Student: How does a binder cover a patch of hydrophobic strands when an acidic loop and an arginine border it? That is the problem on the molybdopterin synthase sulfur carrier subunit from Acinetobacter.

The target sequence is: MSAVQVTIEGYGAIQRQLPSKLILDYPSEVLVSDVLAKIVNQYPEVQKALDRCACAIGEDIIARQTILKTDCTLVLLSPVAGG

The starting nanobody, numbered sequentially rather than by an antibody scheme, is: AVQLQASGGGFVQPGGSLRLSCAASGFISSRDYLGWFRQAPGKEREFVSAIKLSGGKTYYADSVKGRFTISRDNSKNTVYLQMNSLRAEDTATYYCARFNLRRILSGSGGDAYFVWGQGTQVTVSS

Predicted starting complex, target first:
């Protein structure tokens, strides 16, 4: 059993709705979807943007059913209109 | 500059199928993604699917997984979204996009990392 620290980085619209540094600690491995649910519990106003974003780790988009087994940075990509 | 041309939208009954096309012109890096987002009236734009140009790995939102398939023509900078088993909640304007996660993650800011095509309308109704 190993603890997992998940650092959250928002990009686009969601960036403005979250603190600049958000770190969530888990006593063991955790589903991405469970991480997102905890974010909504702490910041309910982010629900809409979070439901619509793509999730990424490193250079890869990941599914919300992904299990996070080691410390990582979870990137939340919300689209921004224009450009 | 990169330009994206989306096409293939239309009207279809629930359970039906449509195939969207997105042709990209201009320079596109192998590190780029091409993908699809959609926006229903009164809602924010949401991620649907993407393909990474190097290696061709594909990605899907949970709501479309198993029903939609993204693919790429290797001889062209064109991606397709095959939409099967369509439902009323799939009704939206579908936008093709080009983006690069490396630039986004490096903090080189600005909306220049996303390039949007004009939308194509998909309407699913009985």
């Amino acid at each position: 059993m190993s603890a997992v620290q998940v650092t959250i980085e928002g990009y686009g619209a969601i960036q403005r709705q979250l603190p600049s540094k958000l770190i969530l600690d888990y006593p063991s491995e955790v589903l991405v979807s469970d991480v997102l649910a905890k974010i909504v519990n702490q910041y309910p106003e982010v629900q809409k943007a979070l439901d619509r974003c793509a999730c990424a780790i490193g250079e890869d988009i990941i599914a919300r059913q992904t299990i996070l087994k080691t410390d990582c940075t979870l990137v939340l990509l919300s689209p921004v209109a224009g450009g | 500059a990169v330009q994206l041309q989306a096409s293939g939208g239309g009207f279809v009954q629930p359970g039906g199928s449509l195939r969207l096309s997105c042709a990209a012109s201009g320079f596109i890096s192998s590190r780029d993604y091409l993908g699809w987002f959609r926006q229903a009236p009164g809602k924010e734009r949401e991620f649907v699917s993407a393909i990474k140009l190097s290696g061709g790995k594909t990605y899907y939102a949970d709501s479309v997984k198993g029903r939609f398939t993204i693919s790429r023509d290797n001889s062209k900078n064109t991606v397709y979204l095959q939409m099967n088993s369509l439902r009323a909640e799939d009704t939206a304007t579908y936008y093709c996009a080009r983006f690069n996660l490396r630039r986004i993650l490096s903090g080189s800011g600005g909306d220049a990392y996303f390039v949007w095509g004009q939308g194509t309308q998909v309407t699913v109704s009985s």

Tutor: It has to bury nonpolar surface while leaving each charge a partner or access to water. Every structure here is a modeled complex, and every binding outcome is predicted from those models, not measured.

Student: Round 1 makes F99->R, L101->D and D111->A in the binder's CDR3. F99 rests on target I61, L101 meets target E59, D60 and L77, and D111 grazes target V80. What happens?

Tutor: The variant is less likely to bind, by the model, and has no reliable pose. Placing charges against nonpolar surface, with an aspartate beside the acidic loop, is a plausible cause. The start remains the incumbent, our best design so far.

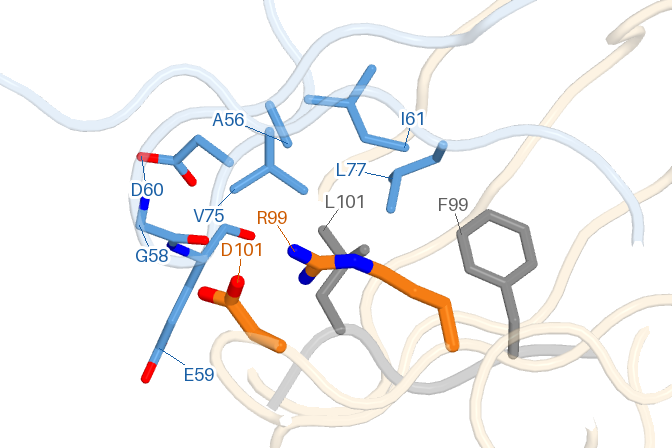
L101->D and F99->R near target E59, D60, I61 and L77, with old side chains gray, new ones orange and target residues blue. In every panel, a dashed line is a polar contact in that particular model; some don't hold up in repeat predictions, and the text doesn't count them.

Student: Round 2 pairs S29->D in CDR1 with L105->I in CDR3. S29 has no lasting contact, while L105 touches target G58 and V75.

Tutor: Predicted binding is about the same, so neither is kept. I105 retains only target G58, and D29 stays uninvolved.

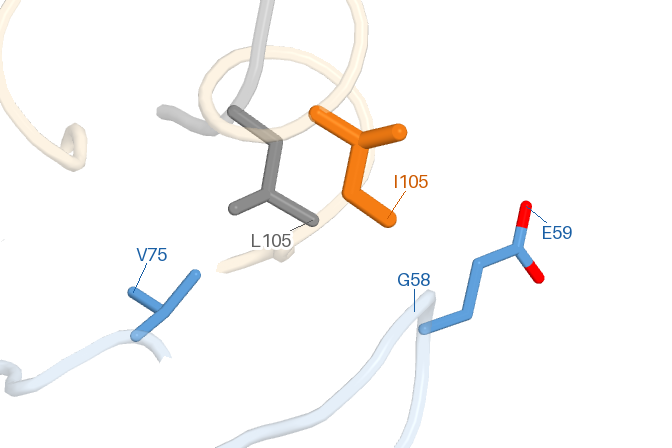
L105->I beside target G58, E59 and V75.

Student: What about round 3, with K52->S in CDR2 and I104->L and Y113->F in CDR3? Binder K52 brushes target E59 and D60, I104 lies on target Y11 and L77, and Y113 skims that same Y11.

Tutor: These are predicted to destabilize the complex and are dropped. No dependable pose emerges to show which mutation is responsible.

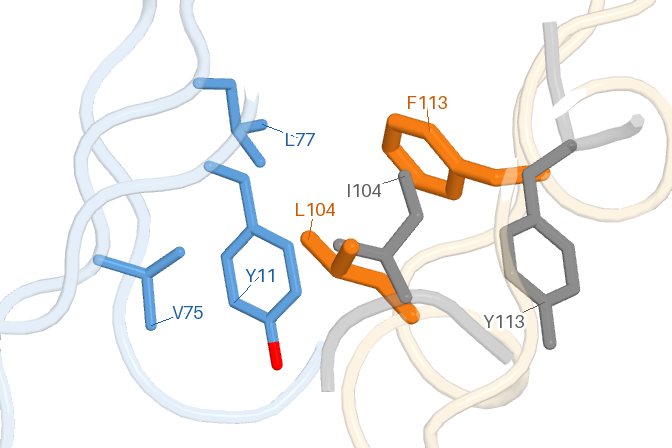
I104->L and Y113->F with target Y11, V75 and L77.

Student: Round 4 tries L101->I and R102->K. The leucine spans the target's acidic loop and L77, and the arginine forms a salt bridge with target E59.

Tutor: By the model, binding is about as likely as before, and the incumbent stays. I101 adds target A56, while K102 touches E59 without the bridge. A gain and a loss may cancel.

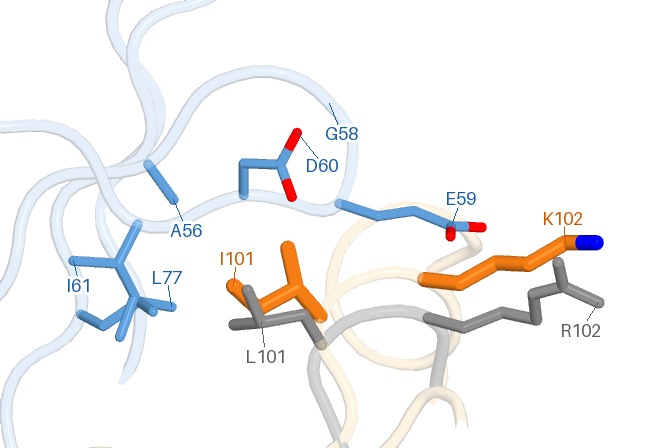
L101->I and R102->K near target A56, E59, D60 and L77.

Student: Round 5 combines K52->R, at the fringe of the target's acidic loop, with I104->L, over target Y11 and L77.

Tutor: Predicted stability hardly moves, and neither carries forward. The new arginine forms salt bridges with target E59 and D60, and L104 keeps both contacts. Perhaps the bridges only repay the cost of shedding water.

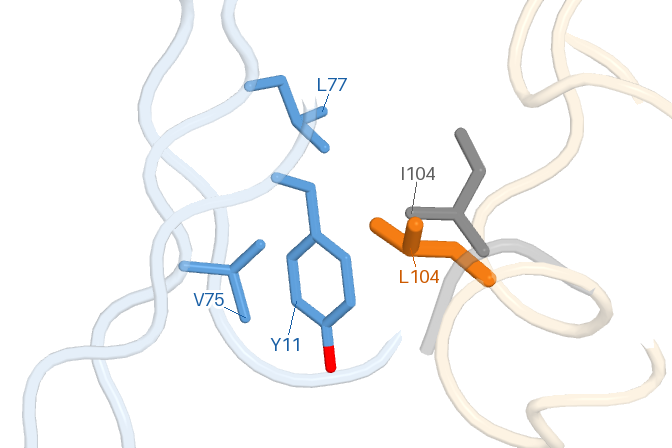
I104->L beside target Y11, V75 and L77.

Student: In round 6, L101->P alone replaces the leucine against target E59, D60 and L77.

Tutor: Proline is predicted to destabilize the complex and is rejected. The binder cannot be placed with confidence, possibly because proline constrains the CDR3 backbone and reaches less far.

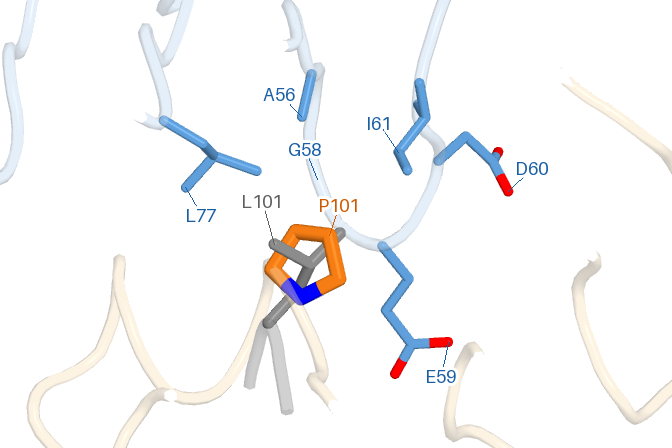
L101->P near target E59, D60 and L77.

Student: And L101->F, at that same spot, in round 7?

Tutor: It leaves predicted binding essentially level and is not adopted. F101 reaches target A56, E59, I61, V75 and L77, and binder F114 now meets L77 too. There seems to be room for a ring, but no reward.

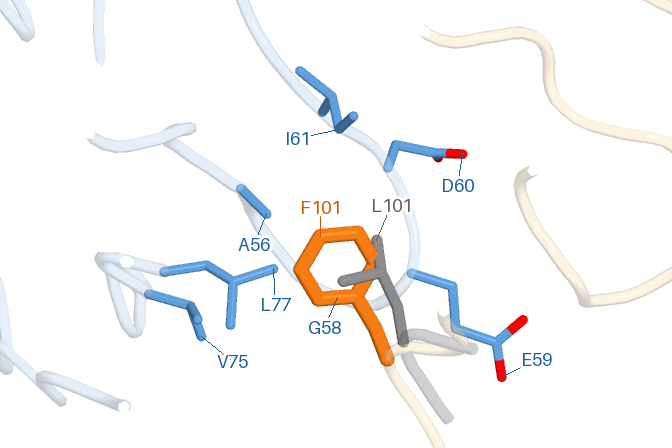
L101->F among target A56, E59, I61, V75 and L77.

Student: Round 8 joins L105->I, against target G58 and V75, with S108->T, which replaces a CDR3 serine with no regular partner.

Tutor: The model finds this neither more nor less likely to bind, so the incumbent holds. Again I105 keeps only target G58, and T108 finds no partner.

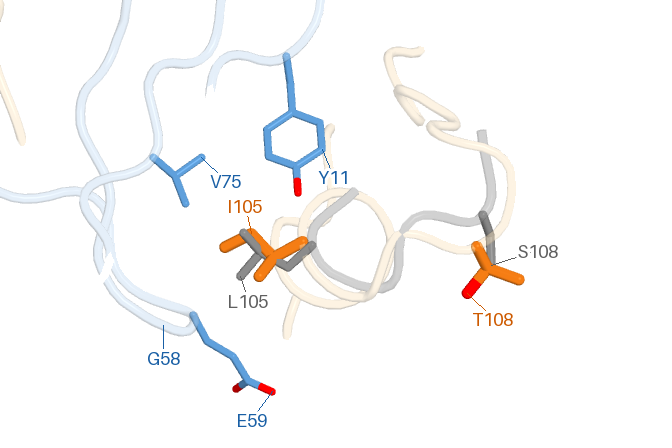
L105->I and S108->T with target Y11, G58, E59 and V75.

Student: Round 9 makes L101->I and L105->I together. One leucine touches target E59, D60 and L77, the other target G58 and V75.

Tutor: The pair is predicted to stabilize the complex, giving a new incumbent. I101 adds target A56, I105 now lies on target Y11 and V75, and binder E44 meets target R52. Neither mutation helps in its earlier pairings, so the two beta-branched residues may seat the loop jointly.

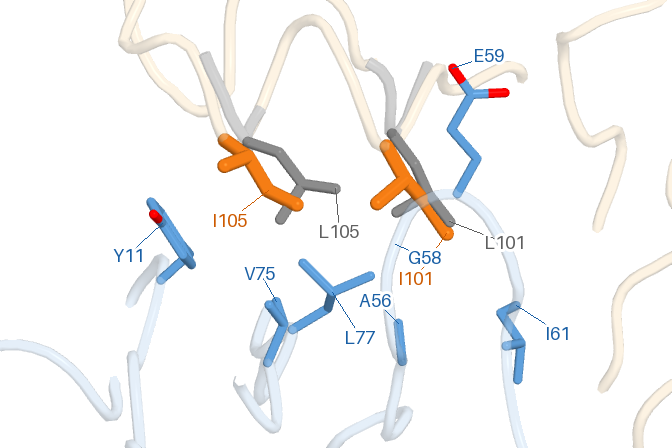
L101->I and L105->I near target Y11, A56, V75 and L77.

Student: Round 10 is F114->Y, in CDR3, where the phenylalanine has no persistent contact.

Tutor: This design is more likely to bind, by the model, and takes over. Y114 settles against target P79. Aromatic rings pair well with proline, and the hydroxyl may favor a partly exposed position.

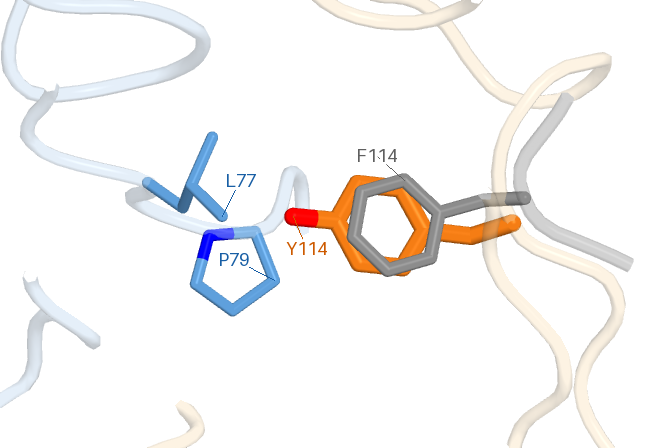
F114->Y beside target L77 and P79.

Student: Round 11 brings Y59->I in CDR2, R102->N and I104->Y. Binder Y59 covers target I61, R102 bridges to target E59, and I104 touches target Y11.

Tutor: The set is predicted to destabilize the complex greatly and is discarded. Contacts do appear: I59 adds target I62, and Y104 hydrogen-bonds to the backbone of target S78. But N102 trades the salt bridge for a hydrogen bond, and binder F47 leaves target I61. Those losses may matter, though the contacts don't explain so large a drop.

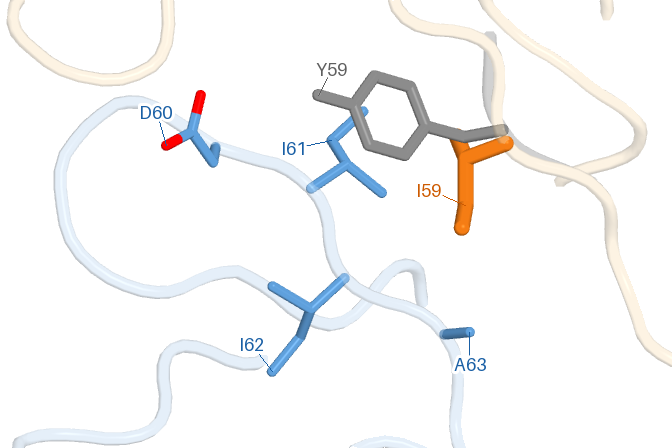
Y59->I near target D60, I61, I62 and A63.

Student: Round 12 changes only the ring on target I61, with F99->V.

Tutor: Binding becomes far less likely, by the model, so F99 stays. No credible pose remains. Valine is hydrophobic too, which suggests that this position needs the ring's size or shape.

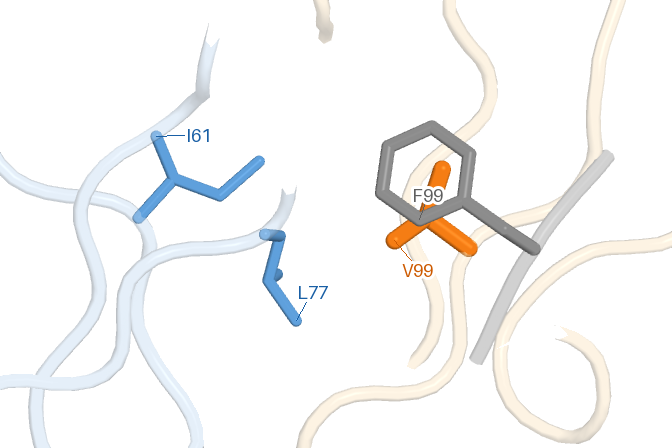
F99->V with target I61 and L77.

Student: Round 13 tries F99->M there, plus I101->S. The isoleucine touches target A56, E59, D60, I61 and L77.

Tutor: A large destabilization is predicted, and both are dropped. Without a trustworthy pose, I can only infer that flexible methionine and small, polar serine fill this patch poorly.

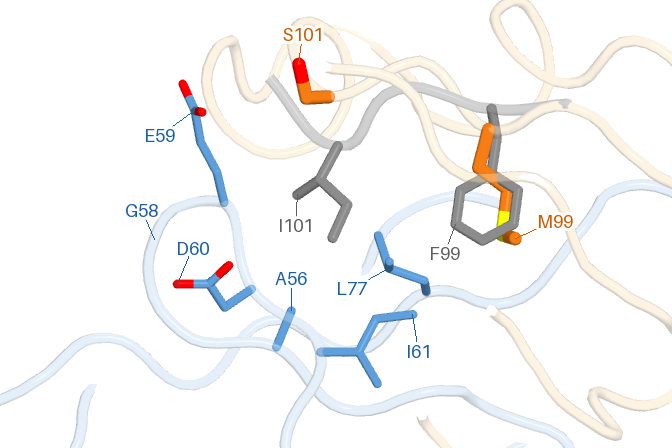
I101->S and F99->M, laid onto the earlier design's pose, near target A56, E59, I61 and L77.

Student: Round 14 makes L34->I in CDR1 and L53->W in CDR2. Neither leucine holds a target contact.

Tutor: Together they make binding more likely, by the model, and both are kept. Neither new residue engages the target; elsewhere, binder R45 gains target A81 and binder F47 loses target I61. The contacts offer no clear explanation, although the loops may be better supported.

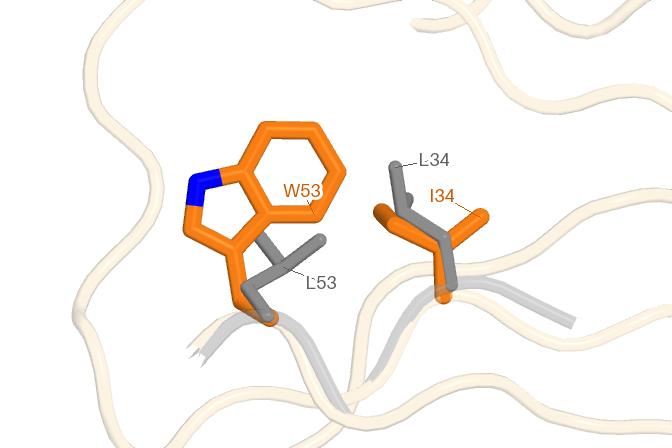
L34->I and L53->W, with no target residue close enough to draw.

Student: Round 15 has R31->Y in CDR1, I104->L and D111->S. R31 just reaches target E59, I104 sits on target Y11 and L77, and D111 leans on target V80.

Tutor: This variant is much less likely to bind, by the model, and is set aside. Y31 lies against E59, but L104 loses Y11 and S111 loses V80. Since I104->L is tolerated in round 5, its companions or the changed background may be responsible.

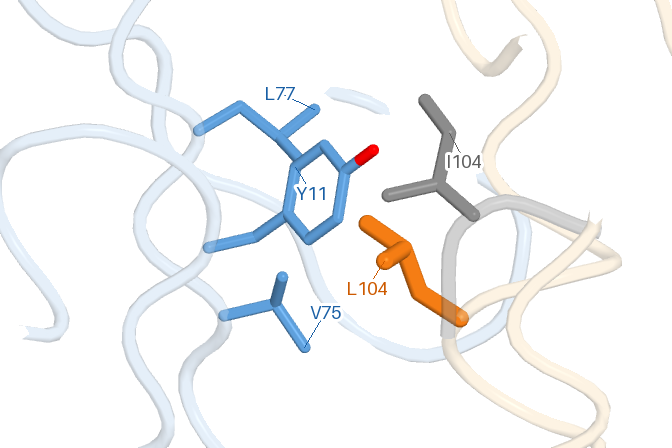
I104->L near target Y11, V75 and L77.

Student: In round 16, F99->R and Y114->I replace the rings on target I61 and P79, respectively.

Tutor: They are predicted to destabilize the complex severely, leaving the incumbent in place. The pose is unresolved. That fits a need for phenylalanine at binder position 99, though losing Y114 may contribute.

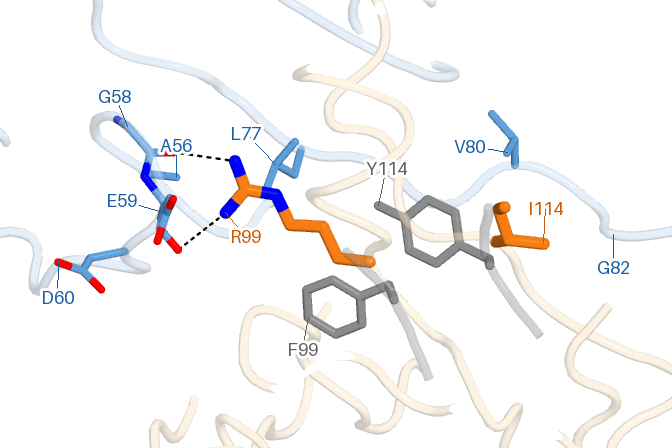
F99->R and Y114->I with target A56, E59, D60, L77 and V80.

Student: Round 17 pairs Y33->I in CDR1 with I101->L. Y33 hydrogen-bonds to the backbone of target E59 and I61 and also presses on I61. I101 touches target A56, E59, D60 and L77.

Tutor: By the model, binding is far less likely, and neither is retained. L101 keeps the same partners, whereas I33 touches I61 without the hydrogen bonds. Their loss is the likelier cause, though the reversion may also undo the gain of round 9.

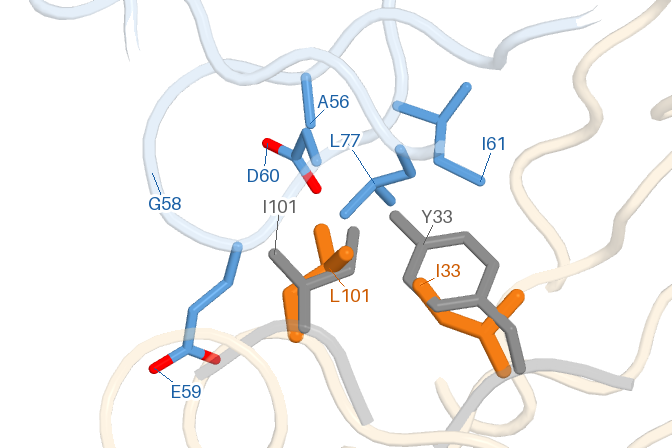
I101->L and Y33->I near target A56, E59, D60, I61 and L77.

Student: Round 18 makes G55->D in CDR2, with A112->G and Y113->E in CDR3. None of the old residues has a steady partner on the target.

Tutor: The trio is predicted to stabilize the complex and enters the incumbent. The new residues make no lasting contact either, and binder D111 loses target V80, so contacts don't explain the gain. Altered loop shape or charge is a possibility.

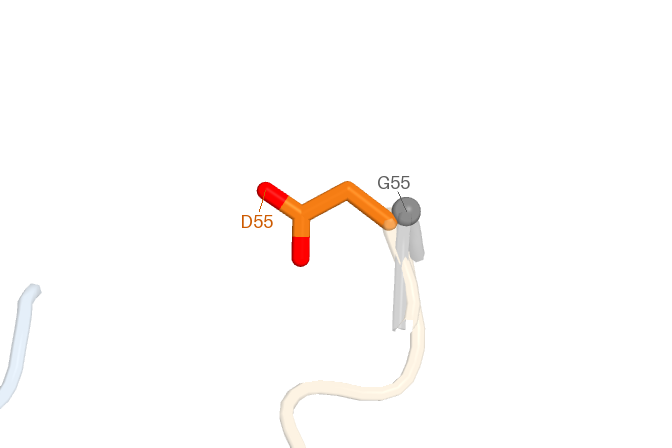
G55->D, with no target residue near enough to show.

Student: Round 19 tries Y33->F and Y114->L. Y33 bonds to the target backbone at E59 and I61, while Y114 now only brushes target L77, S78 and P79.

Tutor: The model predicts strong destabilization, so both tyrosines stay. F33 rests on target D60 and I61 but has no hydroxyl for the hydrogen bonds, and L114 loses contact. Alongside round 17, this points to the Y33 hydroxyl, although neither round isolates it.

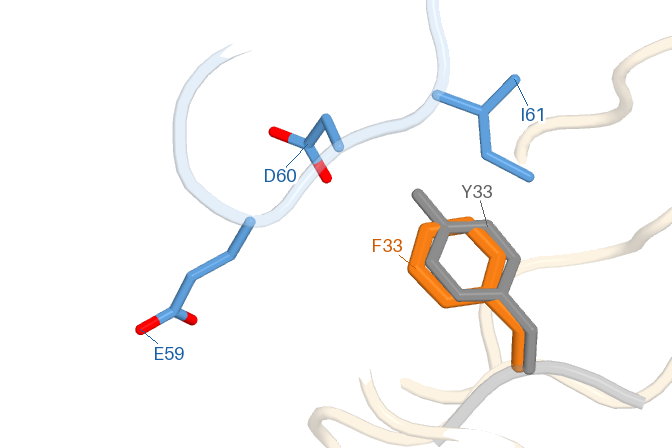
Y33->F beside target E59, D60 and I61.

Student: Which design is best overall?

Tutor: The incumbent from round 18, carrying L34->I, L53->W, G55->D, L101->I, L105->I, A112->G, Y113->E and F114->Y. By the model, it is far more likely to bind than the start, and its interface is confidently predicted.

Its sequence is: AVQLQASGGGFVQPGGSLRLSCAASGFISSRDYIGWFRQAPGKEREFVSAIKWSDGKTYYADSVKGRFTISRDNSKNTVYLQMNSLRAEDTATYYCARFNIRRIISGSGGDGEYVWGQGTQVTVSS

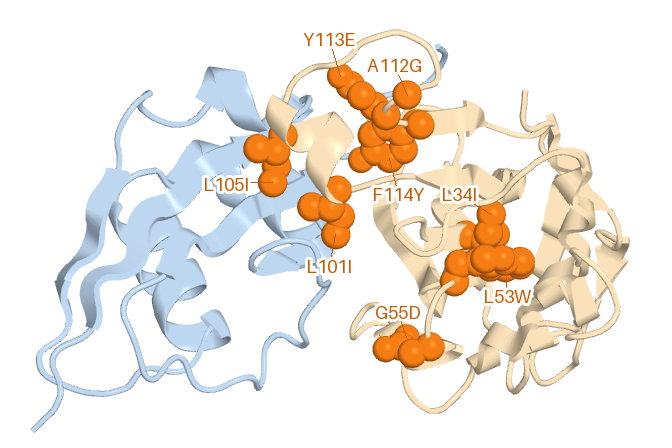
The whole final complex, with the target pale blue, the binder pale orange and side chains that differ from the start as orange spheres.

Student: So what does this target want from a binder?

Tutor: The predictions favor a closely fitted hydrophobic CDR3: phenylalanine at 99 on target I61, isoleucines together at 101 and 105 across target A56, L77, V75 and Y11, and an aliphatic residue at 104 beside Y11. They also favor tyrosine at 114 near target P79 and, less certainly, at 33 to bond with the acidic loop's backbone.

Around that core, binder R31, K52 and R102 pair with target E59 or D60, though extra salt bridges bring no evident gain. The framework contacts, untested by mutation, include binder F37 and W116 on target P79 and a backbone hydrogen bond from binder F47 to target R52. The predictions argue against shrinking F99 or putting proline at 101, and against combinations that bring charged or small polar side chains to those two positions.